The target was the putative 4-hydroxy-4-methyl-2-oxoglutarate aldolase of Vibrio cholerae serotype O1.

Target sequence: MRDITPDLCDKYESQVTLLNLPLQNFGQRSAFWGEIVTVRCYHDNSKVRDVLSQNGKGKVLVVDGHGSCHKALMGDQLAILAIKNDWEGVIIYGAVRDVVAMSEMDLGIKALGTSPFKTEKRGAGQVNVTLTMQNQIVEPGDYLYADWNGILMSETALDVA

Starting sequence of the 90-residue minibinder: PSSVHRLRQERRAVLLEIAQEFGDDAVFYALSPVSDSQGYYYASGGGGDDDDGRPRYLSAESAARLQALRSELAELQRIEAEAREAERRQ

Modelled complex:
Amino acid sequence: MRDITPDLCDKYESQVTLLNLPLQNFGQRSAFWGEIVTVRCYHDNSKVRDVLSQNGKGKVLVVDGHGSCHKALMGDQLAILAIKNDWEGVIIYGAVRDVVAMSEMDLGIKALGTSPFKTEKRGAGQVNVTLTMQNQIVEPGDYLYADWNGILMSETALDVA
Amino acid sequence: PSSVHRLRQERRAVLLEIAQEFGDDAVFYALSPVSDSQGYYYASGGGGDDDDGRPRYLSAESAARLQALRSELAELQRIEAEAREAERRQ
């Protein structure tokens, strides 16, 4: 368990922007950071799976699921895939499932909520597009720093002590 | 601030203006190639594709406003890309 974002705010106040979304924490990794990769999708996690299948070392996936908690975009199998491919964490503006299993996993997981229903996989969605969520911008290639205090974004990499 | 940083801030201001006036789905429309914009043109387009639900109706004035913002965004993206390339050569 580690707090990183308060010290980053104190040191880099002019460089950081808060991503203020009402997300809950589900993964065992309390603090995580990396280069932003994005997915935009609606009730279809095909692109989430495709991206998590790639090398994720030093990267955090941010998913704009349109804030829907009717169907989960990620469950335990995709979380296992993310860990296999060295992803630092996954942030979902939407729902996850299998949260008891995920609570034991060494992966950063934040989501808006939960749903026991899965999505379909119809190949829809976009990868590495700029997102807006609640009037806040998330850009692929920027850097993200997260813990239980919140989520910070920066155009340039920050030094995490 | 560098010219790249200033241009980035101008581009992001236009993105937020689109989001505030038309919603987050319009930001995707504004960033998308012509084919996506035809299927997502708020007054005329779309169908039940999985990305964004249903198209939204816009007045002619609102559609013209959104298209003007989309054009401004595209120009700022182009200028920013050129500025980044110029900085990499230094």

All structures were generated by a model, and all effects on binding were predicted from those structures rather than measured.

The first step changed binder Ala19 to Tyr, Asp24 to His and Asp50 to Phe. Asp24 had hydrogen-bonded to target Thr132, while the other two only grazed the target. Predicted affinity fell sharply. Each new ring found contacts, with His24 reaching target Asp64 and His66, but the binder shifted and its Leu15 and Val27 left target Ile137 and Thr132, respectively. The added bulk may have disturbed the existing fit.

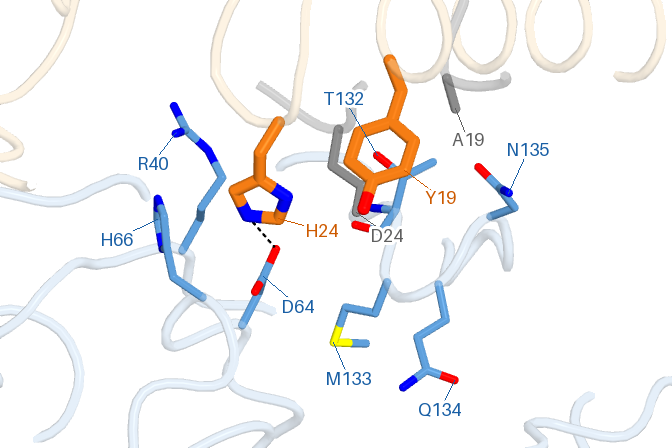
Asp24 to His and Ala19 to Tyr, with old side chains in gray, new ones in orange and target residues, including Asp64, His66, Thr132 and Asn135, in blue. In every panel, a dashed line is a polar contact in that particular model; the description keeps to bonds found in a majority of the models.

The second step changed binder Glu10 to Arg, Phe28 to Tyr and Gly39 to Tyr. Only Phe28 had steady partners, target Arg40 and Gln126. The variant scored below the start. Tyr28 hydrogen-bonded to target Asp64 and the Thr132 backbone, but the binder moved and its Leu16 and Leu31 lost packing, which perhaps outweighed the new bonds.

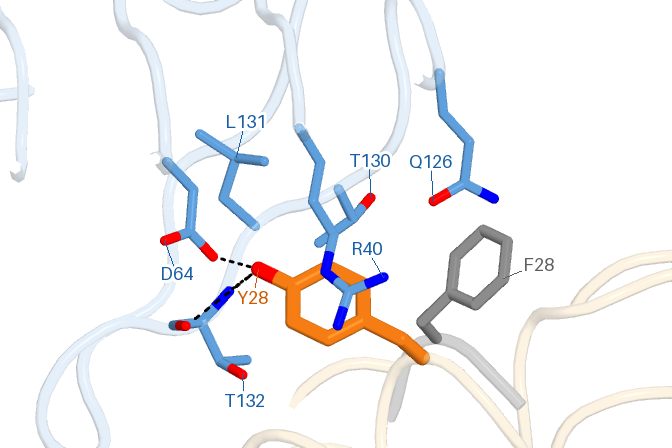
Phe28 to Tyr beside target Arg40, Asp64, Leu131 and Thr132.

The third step changed binder Arg12 to Thr and Arg84 to Tyr. Arg12 had rested on target Ile137 and formed a salt bridge with target Glu139, while Arg84 paired with target Glu155. The variant scored far below the start. It could not be placed reliably on the target, so its contacts were unknown. Shortening position 12 while removing both positive charges was a plausible cause.

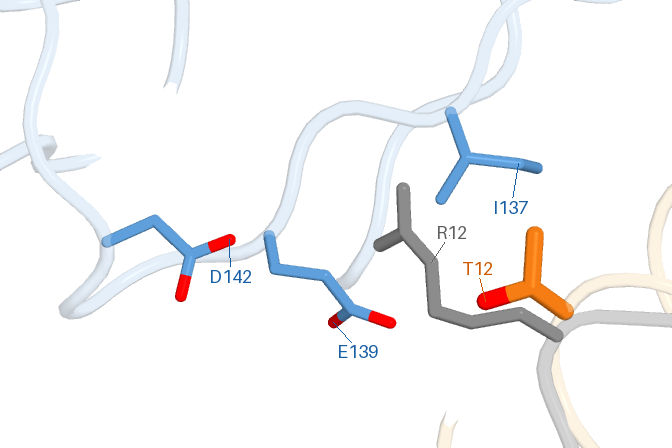
Arg12 to Thr with target Ile137, Glu139 and Asp142.

The fourth step changed binder Asp50 to Lys and Asp52 to His, two loop residues that had only brushed target Tyr42. Predicted affinity was essentially unchanged. Lys50 had no lasting partner, and His52 hydrogen-bonded to target Arg40, suggesting that neither acidic side chain was essential.

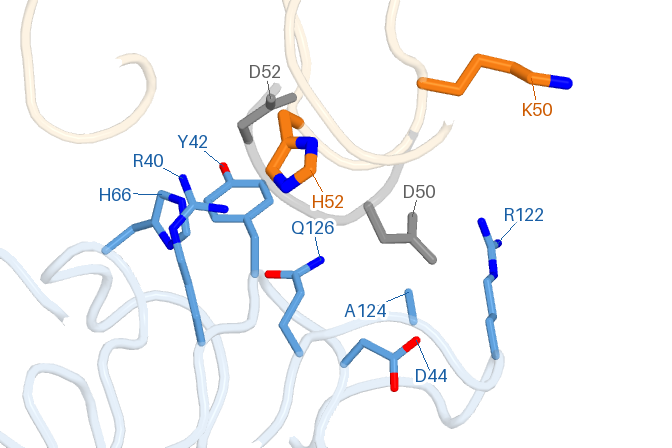
Asp52 to His and Asp50 to Lys near target Arg40, Tyr42 and Arg122.

The fifth step changed binder Val4 to Ala, away from the interface, and Phe28 to Tyr, where the ring met target Arg40 and Gln126. The variant scored level with the start. Tyr28 again bonded to target Asp64 and the Thr132 backbone. Burying a hydroxyl costs it its bonds to water, so the new ones may merely have repaid that cost.

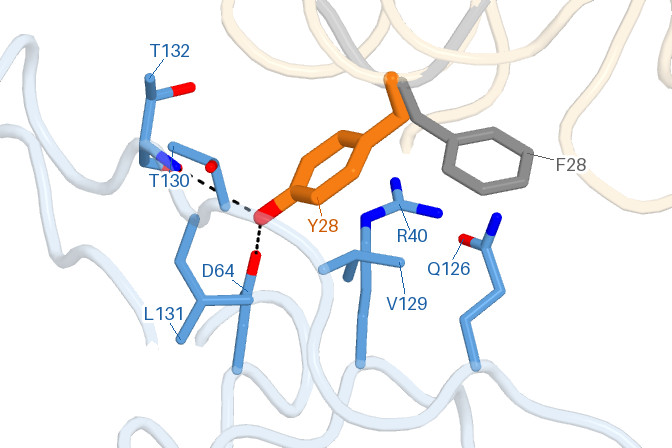
Phe28 to Tyr among target Arg40, Asp64, Val129, Leu131 and Thr132.

The sixth step changed binder Leu15 to Met in the first helix and Ser44 to Ala in the first strand. Leu15 had leaned on target Ile137, and Ser44 had no regular contact. Predicted affinity rose, and this design became the running best. Met15 spanned target Thr130 and Ile137, while Ala44 settled against target Tyr42 and His66. Either the longer, flexible methionine or the less polar alanine could have improved the packing.

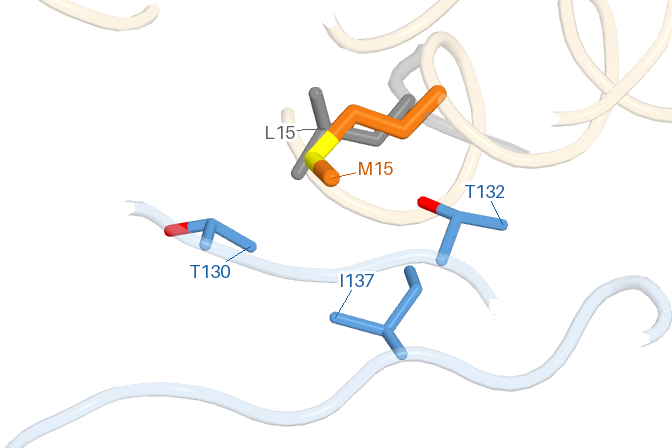
Leu15 to Met beside target Thr130, Thr132 and Ile137.

The seventh step changed binder Arg12 to Phe and Asp52 to Glu. Arg12 had engaged target Ile137 and Glu139, and Asp52 skimmed target Tyr42. The variant scored on a par with the running best. Phe12 lay against both of the arginine's partners, and Glu52 hydrogen-bonded to target Tyr42. The binder shifted, however, parting its Arg8 from target Glu139 and its Met15 from target Ile137, so gains and losses may have cancelled.

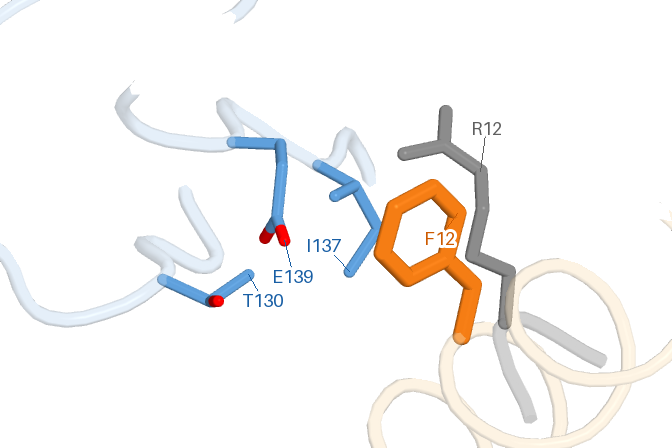
Arg12 to Phe with target Thr130, Ile137 and Glu139.

The eighth step changed binder Gln20 to Arg, Phe28 to Ala and Asp52 to Glu. Phe28 had covered target Arg40, Gln126 and Val129, while the others made only glancing contact. The design was predicted to bind more weakly. Ala28 reached only target Arg40, and a backbone hydrogen bond from Arg20 to target Asn135 apparently did not make up for the missing ring.

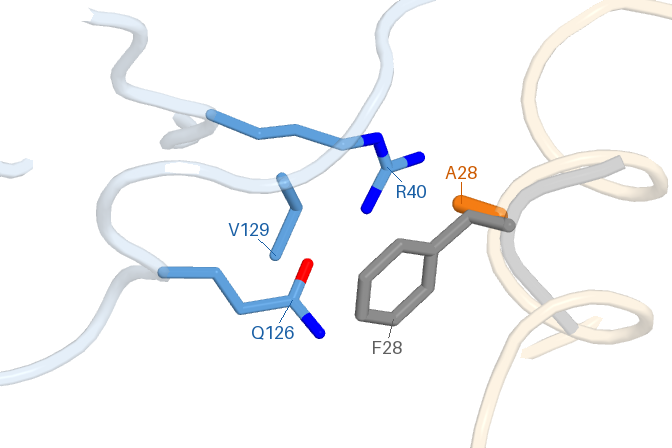
Phe28 to Ala facing target Arg40, Gln126 and Val129.

The ninth step changed binder His5 to Gln, Arg12 to Phe and Phe28 to Ala. His5 had hydrogen-bonded to target Glu155, and the other two held the contacts just described. Predicted affinity held steady. Gln5 scarcely reached its partner and Ala28 kept only target Arg40, but Phe12 packed against target Ile137 and Glu139. New hydrogen bonds from binder Gln20 and Asp24 may have helped offset the losses.

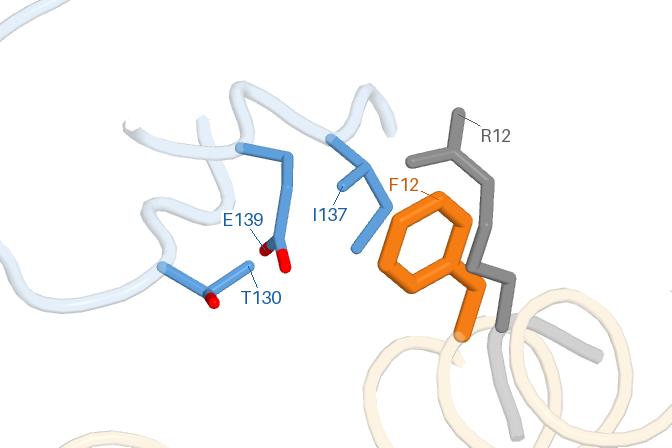
Arg12 to Phe near target Thr130, Ile137 and Glu139.

The tenth step changed binder His5 to Gln, Arg12 to Phe and Gly53 to Met. Unlike the first two, Gly53, in the second strand, had no stable target contact. The variant scored above the running best and replaced it. Phe12 packed as before, Met53 lay on target Tyr42, and the backbone of binder Asp50 bonded to target Tyr42 and His43. Methionine suits aromatic surfaces, but the advantage over the ninth step could have come from adding Met53, keeping Phe28 or both.

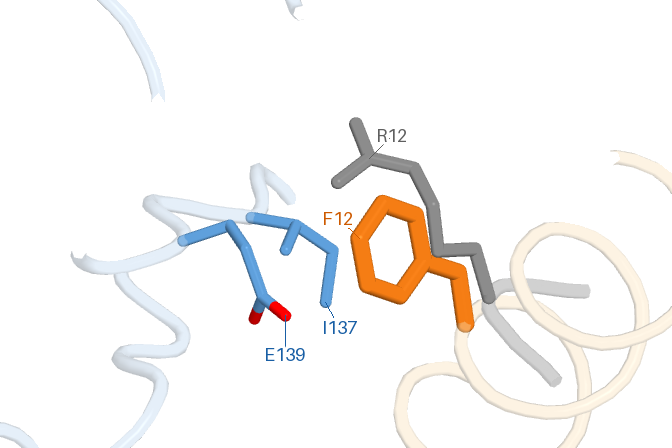
Arg12 to Phe beside target Ile137 and Glu139.

The eleventh step changed binder Val4 to Ala, Gln20 to Arg and Ser62 to Gln. Only Gln20 had a steady partner, packing against target Asn135 and hydrogen-bonding to it. Predicted affinity rose slightly, and all three changes were carried forward. Arg20 also bonded to target Asn135 and the others stayed off the interface, so the contacts did not explain the small gain.

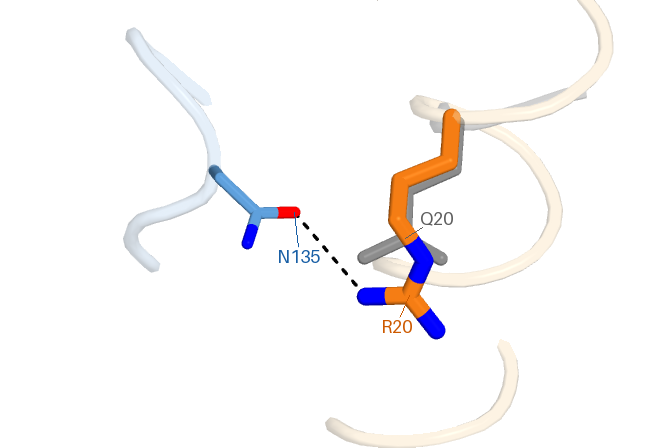
Gln20 to Arg next to target Asn135.

The twelfth step changed binder Arg20 to Gln, Phe28 to Ala and Asp52 to Glu. These had met target Asn135, the patch around target Arg40 and, faintly, target Tyr42. The variant scored about the same as the running best. Gln20 lost its partner and Ala28 kept only target Arg40, but fresh packing by binder Met15 and Leu31 may have compensated.

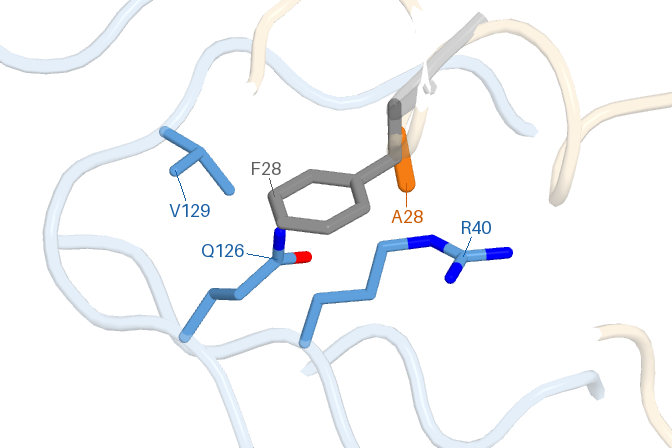
Phe28 to Ala with target Arg40, Gln126 and Val129.

The thirteenth step changed binder Asp25 to His and Met53 to Phe. Asp25, in the second helix, had formed a salt bridge with target Arg40 and a hydrogen bond with target His66, while Met53 rested on target Tyr42. Predicted affinity fell steeply. His25 hardly reached target Arg40, Phe53 made no lasting contact, and the binder shifted. Losing the charge pair, the methionine packing or both probably accounted for the drop.

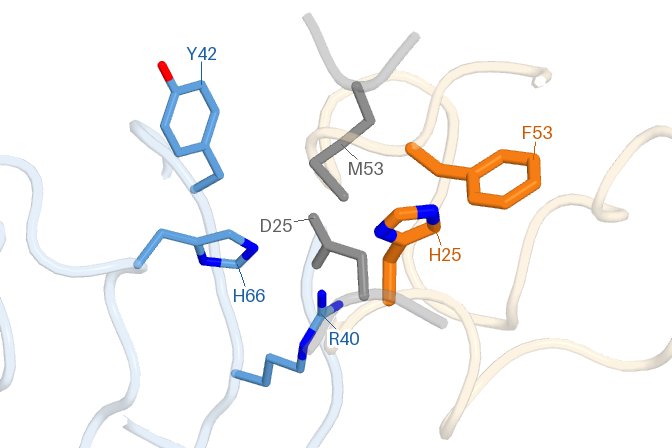
Asp25 to His and Met53 to Phe near target Arg40, Tyr42 and His66.

The fourteenth step changed binder Leu16 to Asn, Asp52 to Ile and Met53 to Ile. Leu16 had lain along target Asn135, Gln136 and Ile137, with the other two by target Tyr42. The design was predicted to bind far more weakly. Both isoleucines roughly preserved the old contacts, but Asn16 only grazed the target, and binder Asp24 and Val27 lost interactions with target Thr132. This suggested that lost nonpolar packing at position 16 contributed, although that change was not isolated.

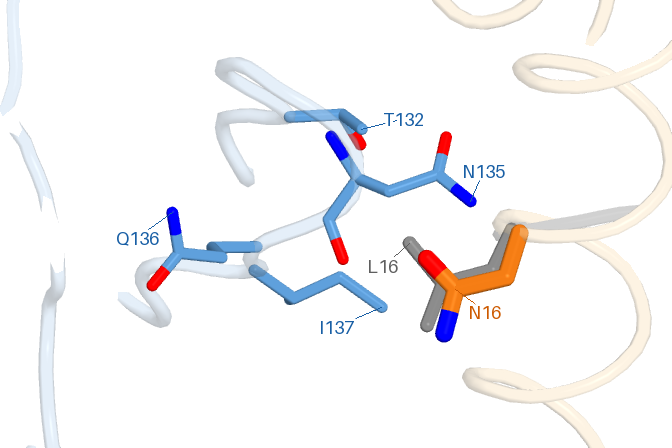
Leu16 to Asn beside target Thr132, Asn135, Gln136 and Ile137.

The fifteenth step changed binder Ser3 to Pro, Arg20 to Ser and Pro33 to Ser. Only Arg20 had a consistent contact, its hydrogen bond to target Asn135. Predicted affinity hardly moved. Ser20 lacked that bond, while binder Asp52 gained a salt bridge with target Arg122, so the bond seemed either minor or replaceable.

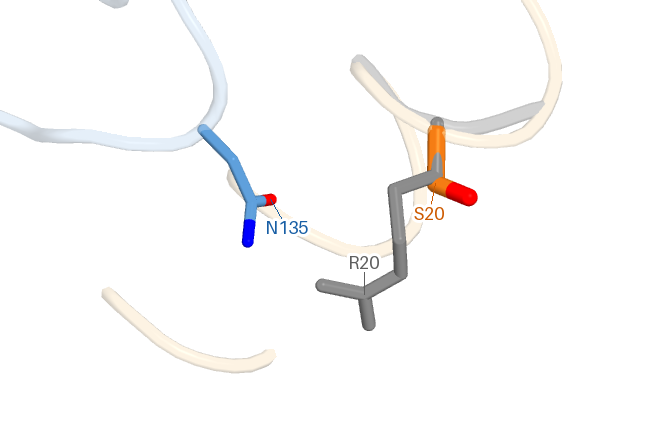
Arg20 to Ser next to target Asn135.

The sixteenth step changed binder Leu16 to Gln, Phe28 to Ala and Gly48 to Asp. Leu16 and Phe28 had covered the patches around target Ile137 and Arg40, and the Gly48 backbone had bonded to target His70. The variant scored below the running best. Gln16 retained much of the leucine's packing and bonded to the backbone of target Asn135, Ala28 touched only target Arg40, and Asp48 leaned on target His70 without the hydrogen bond. Any of the three could have contributed.

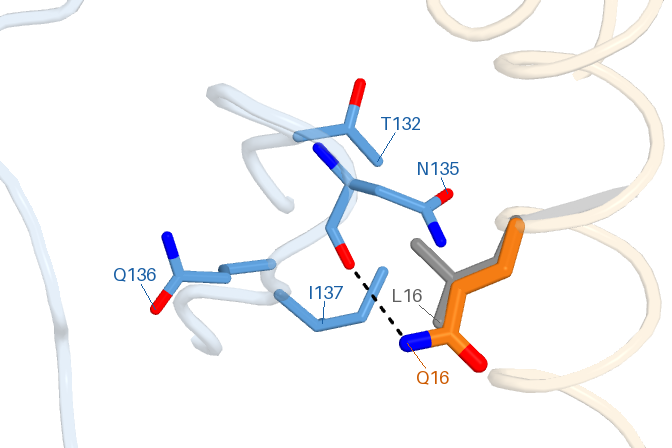
Leu16 to Gln among target Thr132, Asn135, Gln136 and Ile137.

The seventeenth step changed binder Asp25 to Glu and Gly46 to Ser. Asp25 had linked target Arg40 and His66, whereas Gly46 had no steady partner. Predicted affinity fell by a wide margin. Glu25 kept the charge but lost both interactions, and Ser46 stayed off the target. The site probably required aspartate's shorter reach, although an effect of replacing the loop glycine could not be excluded.

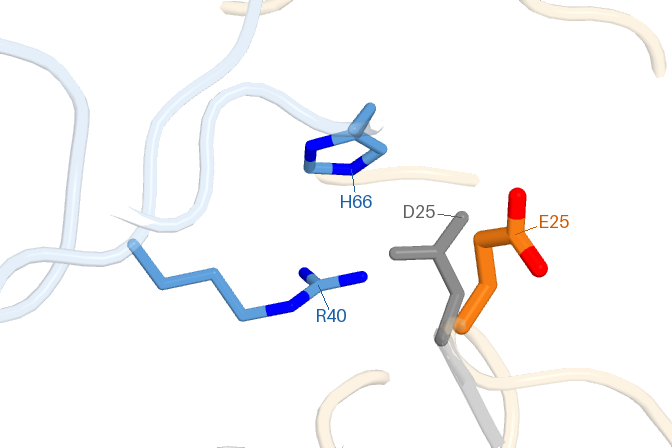
Asp25 to Glu facing target Arg40 and His66.

The best design overall came from the eleventh step. It carried Val4 to Ala, His5 to Gln, Arg12 to Phe, Leu15 to Met, Gln20 to Arg, Ser44 to Ala, Gly53 to Met and Ser62 to Gln. It was predicted to bind far more tightly than the start, through a confidently modelled interface.

Final sequence: PSSAQRLRQERFAVMLEIAREFGDDAVFYALSPVSDSQGYYYAAGGGGDDDDMRPRYLSAEQAARLQALRSELAELQRIEAEAREAERRQ

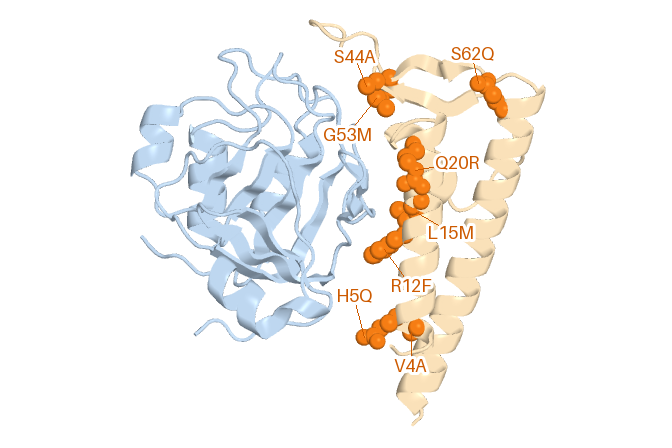
The whole final complex, with the target in pale blue, the binder in pale orange and side chains that differ from the start as orange spheres.

Overall, the predictions favored nonpolar packing flanked by well-placed charges. In the binder's first helix, Phe12, Met15 and Leu16 surrounded target Ile137, while binder Arg8, Arg11 and Arg84 met the acidic patch of target Glu139, Asp142 and Glu155. In the second helix, the favored residues were Asp24 and Val27 against target Thr132, a short acid at position 25 for target Arg40 and His66, and, less strictly, phenylalanine at position 28. Binder Ala44 and Met53 supplied nonpolar contact with target Tyr42, and between them the loop residue Asp51 paired with target Lys71 and Arg122. Binder positions 20 and 52 tolerated varied side chains.

The predictions disfavored variants that replaced binder Asp25, made position 16 polar, put rings at positions 19, 24 and 50 together, or combined Thr12 with Tyr84, although none of these changes was tested alone. Extra hydrogen bonds often brought no predicted gain, so they were a poor guide without a check on the packing and salt bridges around them.